The target is CoA pyrophosphatase from Actinomycetota.

Target sequence: MWDRLNLMDAPPEGSGMAAVLAPLFEDEEGLVRVVFTKRPETMPTHAGHISFPGGRPDPRDRGPVETALREAHEEVGIAPEQVEVLGFLPRVDTVEFKLLVVPVVGRVRPPVRLVPSEREVAKIYTPLVEDLADEARWSAVSWDGRQIWHYDLGGDILWGATARMVRVMLGLD

Starting minibinder: FRKQSVIDFLKKNPEVAAKFPNSEALQKEMRDLIAKLEAPESEYATDEVEFTFMDIVQKYLKLLVANR

Backbone model:
Amino acid sequence: MWDRLNLMDAPPEGSGMAAVLAPLFEDEEGLVRVVFTKRPETMPTHAGHISFPGGRPDPRDRGPVETALREAHEEVGIAPEQVEVLGFLPRVDTVEFKLLVVPVVGRVRPPVRLVPSEREVAKIYTPLVEDLADEARWSAVSWDGRQIWHYDLGGDILWGATARMVRVMLGLD
Amino acid sequence: FRKQSVIDFLKKNPEVAAKFPNSEALQKEMRDLIAKLEAPESEYATDEVEFTFMDIVQKYLKLLVANR
């Protein structure tokens, strides 16, 4: 599984970009899982949307890796020293941040104890990467030649920029 | 969707509301959103249009999955 990820070795060029961490870990059965967060339903925008942990750059961040790690620590409690950066995905333009987003893909070393930030995270999902890699589990809606890929997480829907990141990472696009 | 592409898409596709046949509420939400674009851009916040569109799409996708 780890050697089948479609990753870039270097971050996309640019400055002032937002970043997300795609945190991958092996569960107790040795299967690879990925961490998503759900925004609280009480949020004024993107209520209940599924995303990777992440956010805007802080002036003290030295780059997108530091941004991704800092935000993941705040949102889901993953310590930066637990994360081995595996690589990057192409930058993504999102409505959510009004910035280009650098997706950082990282392996989280045990122990993996996810602690959702009460203010920022309503729920954490950890689906199996092998299930996300199964094209038959995805569906698309086509509007004016645009494909809107979506995946059912069991009550919440993975779609949009985050879904595209997952599909690129797994070689489905 | 890229910057400004949601607004461009909605202006090009005013009939997208009809793609929600099982939800009159979502059709109305989408029609109201598209109607807002008939005003000059100085009279609406483009970010709010984009956010509202994304919320409507998520509601629609949840309905699709629930009805399978």

All structures and changes in binding described here are computed predictions, not measurements.

Does F9I+F51Y, in the binder's first and third helices, damage the interface?

Result: Yes, binding likely suffers. Y51 packs against target T45, H46 and V95 just as F51 does, but the smaller I9 keeps only target W143 and loses D144. Binder N13 and V16 also lose their contacts with that patch. Less coverage there may be the cost, though the two changes cannot be separated.

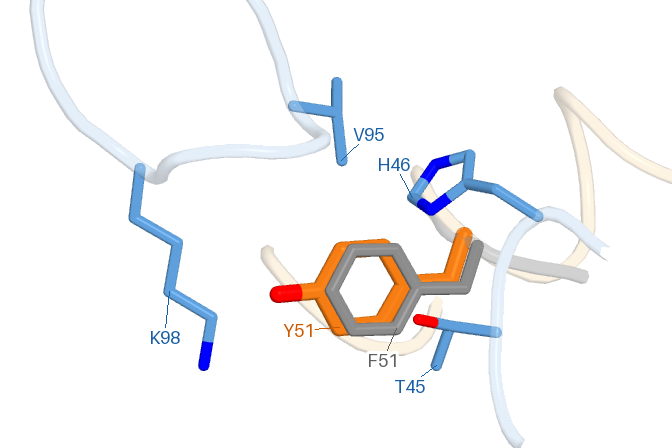
F51Y beside target T45, H46, V95 and K98, with the old side chain gray, the new one orange and target residues blue. These views use one predicted model apiece and draw its polar contacts as dashes; the discussion ignores those that don't recur across predictions.

Does K3Y+F9V, near the binder's N-terminus, strengthen, weaken or preserve binding?

Result: It weakens it, by this estimate. Position 3 only grazes the target as either residue. V9 still touches target D144 but loses W143, as does binder K19. Both replacements of F9 accompany a setback, suggesting that its broad aromatic ring matters.

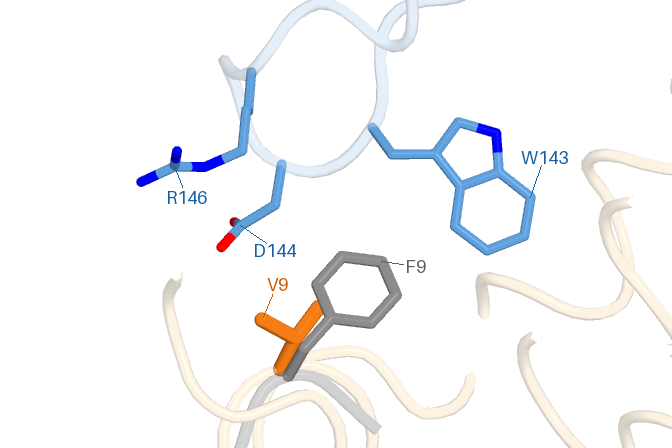
F9V with target W143, D144 and R146.

Is D47F+L61N, in the third helix, likely to strengthen binding?

Result: No, it probably weakens it greatly, and no reliable pose emerges. In the starting design, binder D47 forms a salt bridge with target K98, and L61 nestles against target H150, I157 and W159. Losing the charge pair or putting a polar amide on that largely hydrophobic surface could each be costly.

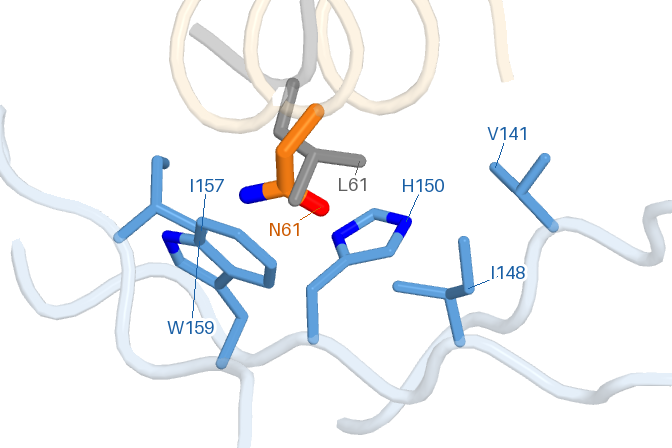
L61N overlaid on the earlier pose, with target V141, I148, H150, I157 and W159.

Does Y60R+K62F, also in the third helix, harm the interface?

Result: Yes, predicted binding suffers badly, and the model cannot place the binder with confidence. Binder Y60 originally lies against target V141 and W143, while K62 pairs with target E41 and D156, despite the like charge of target K38 nearby. The swaps put charge on a nonpolar patch and remove it from an acidic one, and either may explain the drop.

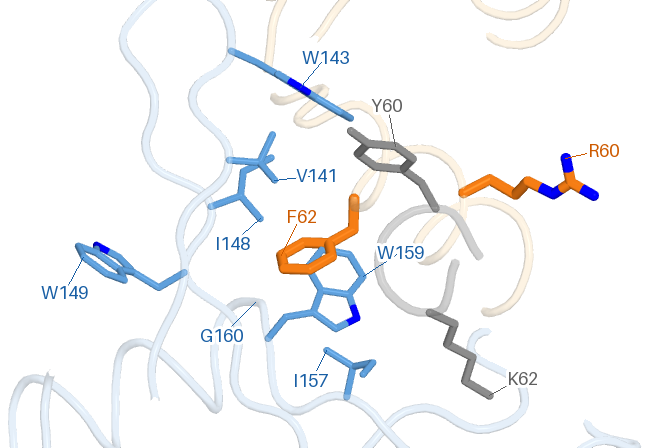
Y60R+K62F overlaid on the earlier pose, with target residues including V141, W143, I157 and W159.

What is the best estimate for K3G+V57E, near the N-terminus and in the third helix?

Result: Binding is predicted to weaken sharply, with no trustworthy pose. Binder K3 hardly meets the target, whereas V57 packs against target W143 and W159. Burying a carboxylate against two tryptophans is the likelier problem, although glycine could also loosen the binder's N-terminal end.

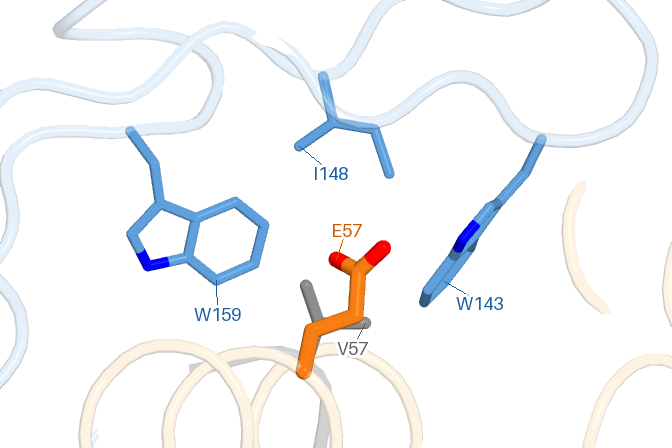
V57E overlaid on the earlier pose, with target W143, I148 and W159.

Is K36R+Q58S, in the second and third helices, likely to improve binding?

Result: No, it probably weakens it. Position 36 makes no lasting target contact either way. Binder Q58 packs against target H49 and W159 and hydrogen-bonds to W159 and the backbone of A47. Serine keeps only the W159 packing, apparently too short to do the rest.

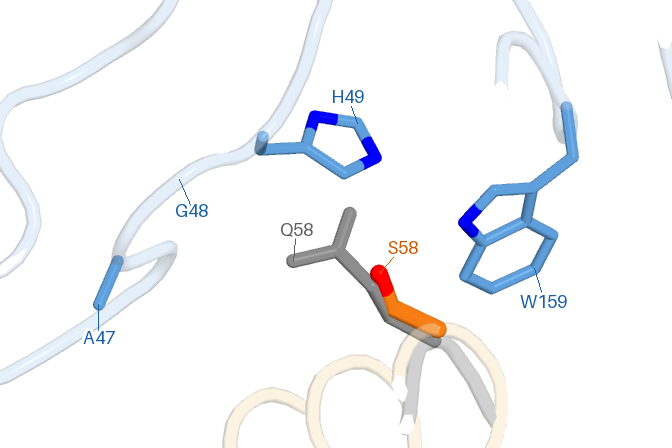
Q58S with target A47, G48, H49 and W159.

Does N13D+V65I, in the first and third helices, damage the interface?

Result: Yes, binding likely declines. I65 adds target H150 to the D152 and I157 contacts that valine makes. However, D13 loses asparagine's hydrogen bond and packing with target D144, plausibly because the two acids repel, and binder V16 and K19 leave target W143.

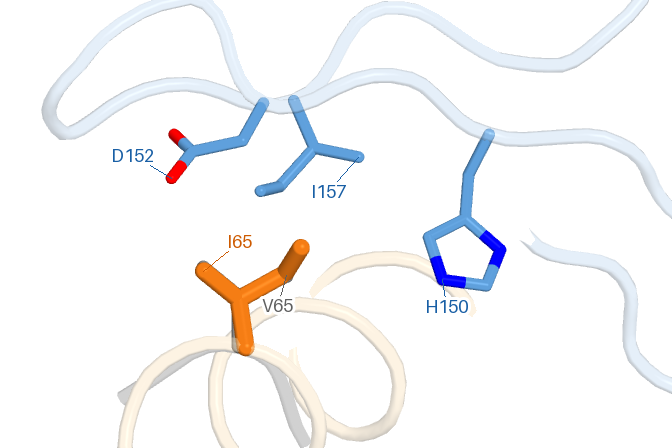
V65I with target H150, D152 and I157.

Does V57W+Q58V, at adjacent third-helix positions, strengthen, weaken or preserve binding?

Result: It weakens it greatly, by this estimate. W57 reaches target V141 as well as W143 and W159, but binder Y60 loses V141, hinting at crowding. V58 retains only packing against target W159, giving up H49 and both hydrogen bonds. Either change could be responsible.

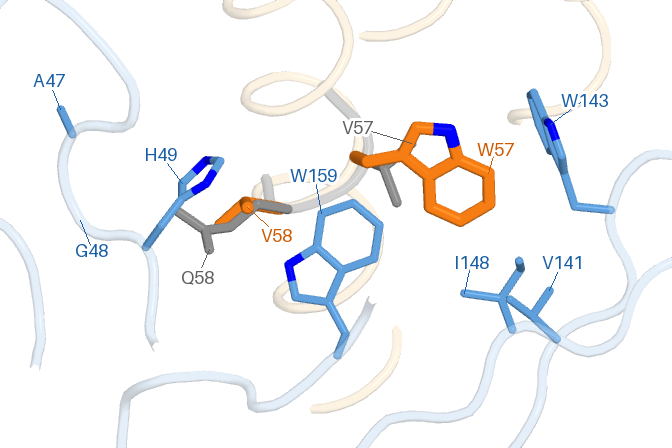
V57W+Q58V with target residues including H49, V141, W143 and W159.

Is E50Q+D55G, in the third helix, likely to strengthen binding?

Result: No, it probably weakens it. Q50 rests against target V95 as glutamate does, while G55 loses aspartate's hydrogen bond to target H49. That loss, together with glycine's tendency to destabilize helices, is a reasonable explanation.

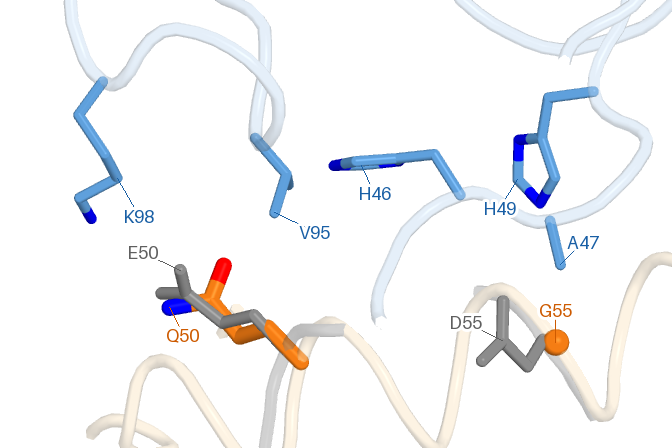
E50Q+D55G with target H46, A47, H49, V95 and K98.

Does K12E+A39E, in the first helix and the loop after the second, hurt the interface?

Result: Yes, binding likely suffers. Position 39 has no steady target contact before or after. Binder K12 forms a salt bridge with target D144, which glutamate cannot replace, so the charge reversal is the more likely cause.

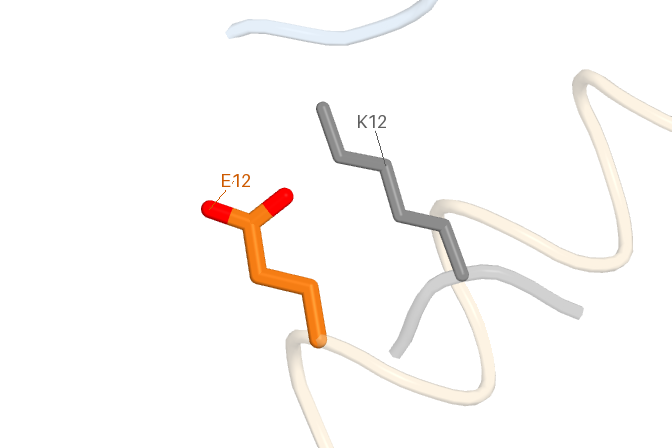
K12E with the old binder overlaid on the new pose, and no target residue near enough to draw.

What is the best estimate for P14V+Q58R, in the first and third helices?

Result: Binding strengthens, by this estimate, and this design replaces the start as the current lead. R58 trades glutamine's hydrogen bonds for a salt bridge with target E41, and packs against target G48, H49 and W159. Position 14 stays off the target, though removing proline may ease the helix, so the credit cannot be assigned.

Binder F1 and S5 now engage target W143, while N13 leaves D144. Similar shifts occur in several weaker designs, so they alone do not explain the gain.

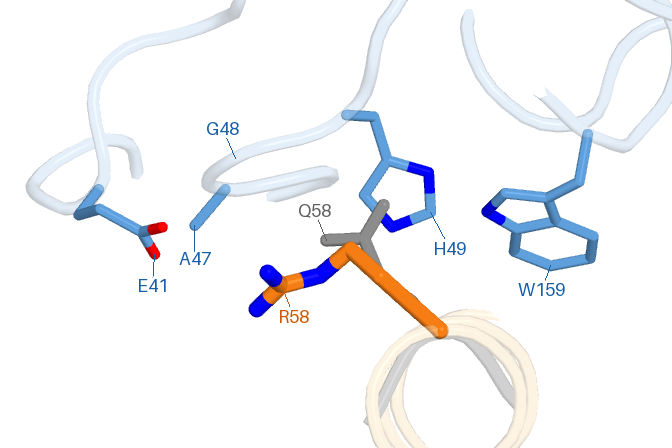
Q58R with target E41, A47, G48, H49 and W159.

Is N22D+R58N, in the loop after the first helix and in the third helix, likely to strengthen binding?

Result: Yes, likely, and it becomes the current lead, retaining V14. Position 22 has no steady target contact either way. N58 gives up the salt bridge with target E41 but keeps the H49 and W159 packing and restores a hydrogen bond to W159. Binder D55 also regains its hydrogen bond to target H49. A compact amide may fit this spot better, although D22 could contribute indirectly.

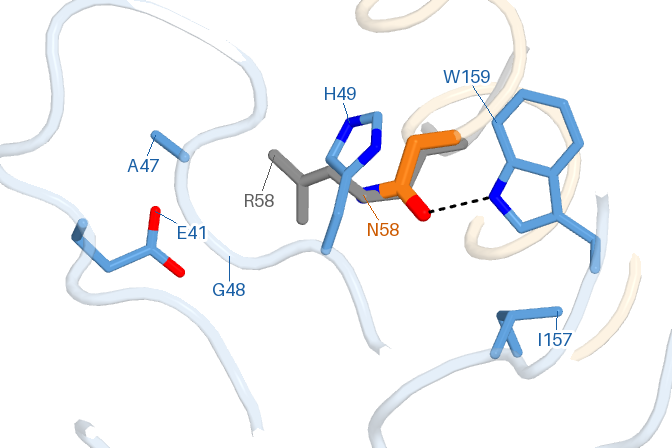
R58N with target E41, A47, G48, H49, I157 and W159.

Does A35K+A39E, in the second helix and the following loop, damage the interface?

Result: No, binding likely holds, and the current lead stays. Neither position makes lasting contact with the target before or after, so the added charges presumably sit in solvent.

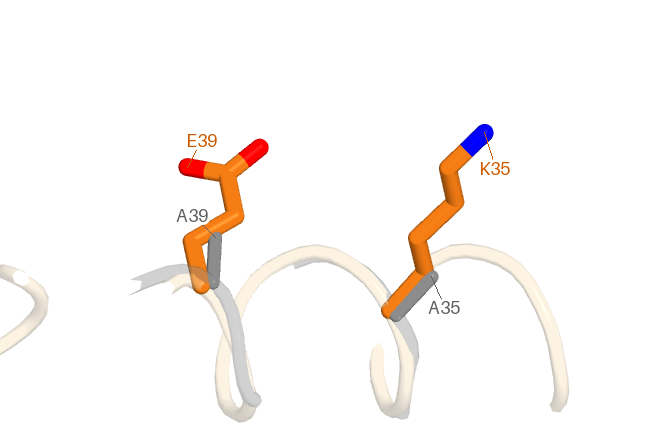
A35K+A39E, with no target residue near enough to draw.

Does K12E+T46S, in the first helix and the loop before the third, strengthen, weaken or preserve binding?

Result: It preserves it, by this estimate, and neither change is kept. Position 46 stays off the target. In the current lead, binder K12 merely brushes target S142 and no longer pairs with D144. That may be why the same charge reversal, part of an earlier setback, is now tolerated.

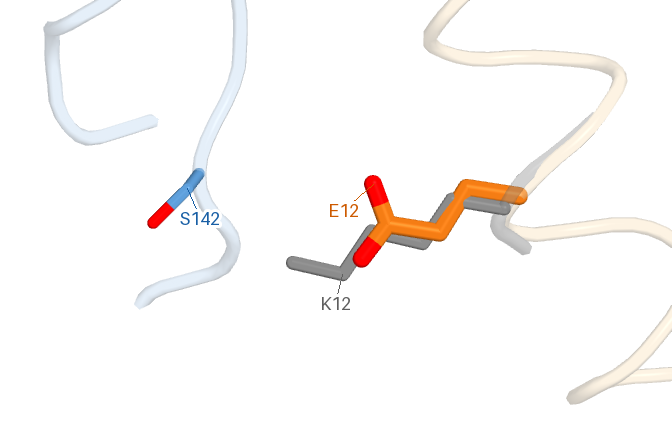
K12E with target S142.

Is A35K+T46S, in the second helix and the loop before the third, likely to improve binding?

Result: No, it is probably neutral, and the current lead stands. Neither the old nor the new side chains touch the target consistently, matching the earlier tolerance of each change.

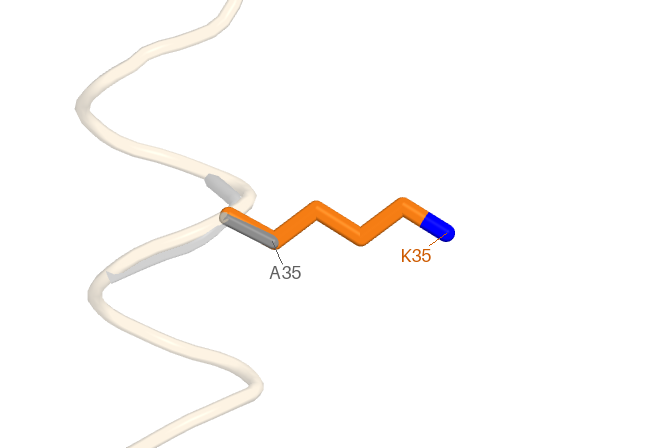
A35K, with no target residue near enough to draw.

Does L61Y+L64I, late in the third helix, harm the interface?

Result: Yes, predicted binding suffers greatly. Y61 touches the same target residues as leucine (V141, H150, I157 and W159), and I64 loses only a glancing contact with V141. Nearby, binder F9 loses target V141 and binder K62 loses target I157. Tyrosine may be too bulky or polar for this site, though the contacts alone do not account for so large a drop.

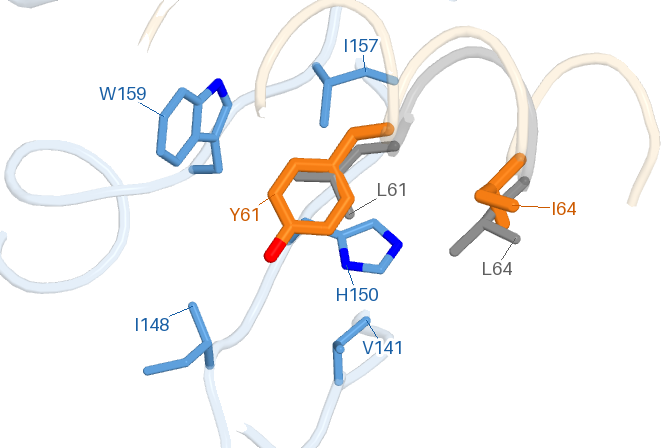
L61Y+L64I with target V141, I148, H150, I157 and W159.

What is the best estimate for K12E+A18K, both in the first helix?

Result: Binding is predicted to stay about the same, and neither change is kept. E12 again gives up only a faint touch on target S142, and position 18 has no steady target contact as either residue.

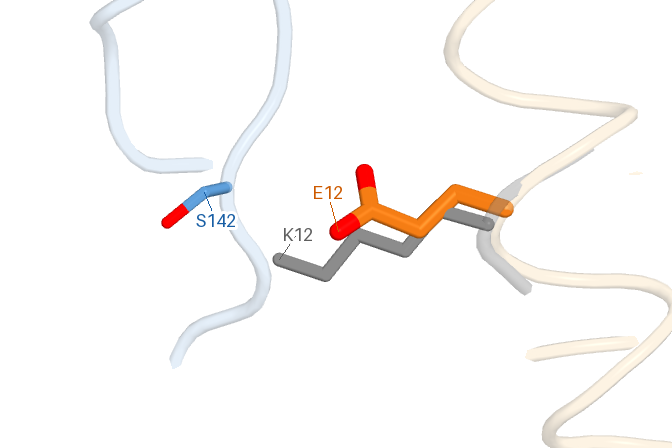
K12E with target S142.

The best design overall is the current lead, which differs from the start by P14V+N22D+Q58N. Its modelled interface is confident, and it is predicted to bind far better than the start.

Final sequence: FRKQSVIDFLKKNVEVAAKFPDSEALQKEMRDLIAKLEAPESEYATDEVEFTFMDIVNKYLKLLVANR

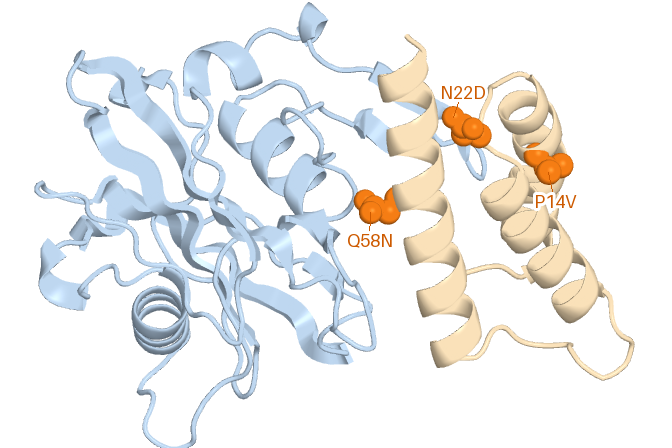
The final complex, with the target pale blue, the binder pale orange and side chains that differ from the start as orange spheres.

The predictions favor a binder that covers the target's two exposed tryptophans with well-fitted nonpolar side chains. Binder F1, F9 and F53 lie against target W143, with S5 hydrogen-bonding to it. Binder M54, V57 and L61 cover target W159, L61 and V65 meet target I157, and F51 rests against target T45, H46 and V95.

Around this core, they favor matched polar groups. These are an amide at binder 58, ideally asparagine, reaching both H49 and W159 of the target, aspartates at 55 and 47 for target H49 and K98, and positive charges at 2 and 62 for target D144 and D156.

Although every change is tested in a pair, the predictions argue against shrinking binder F9, putting charge or extra bulk at 57, replacing L61 with asparagine or tyrosine, placing serine or valine at 58 or glycine at 55, and combining Y60R with K62F. Binder positions 18, 35, 39 and 46, and 12 once its salt bridge is gone, appear to tolerate the changes tried without gaining from them.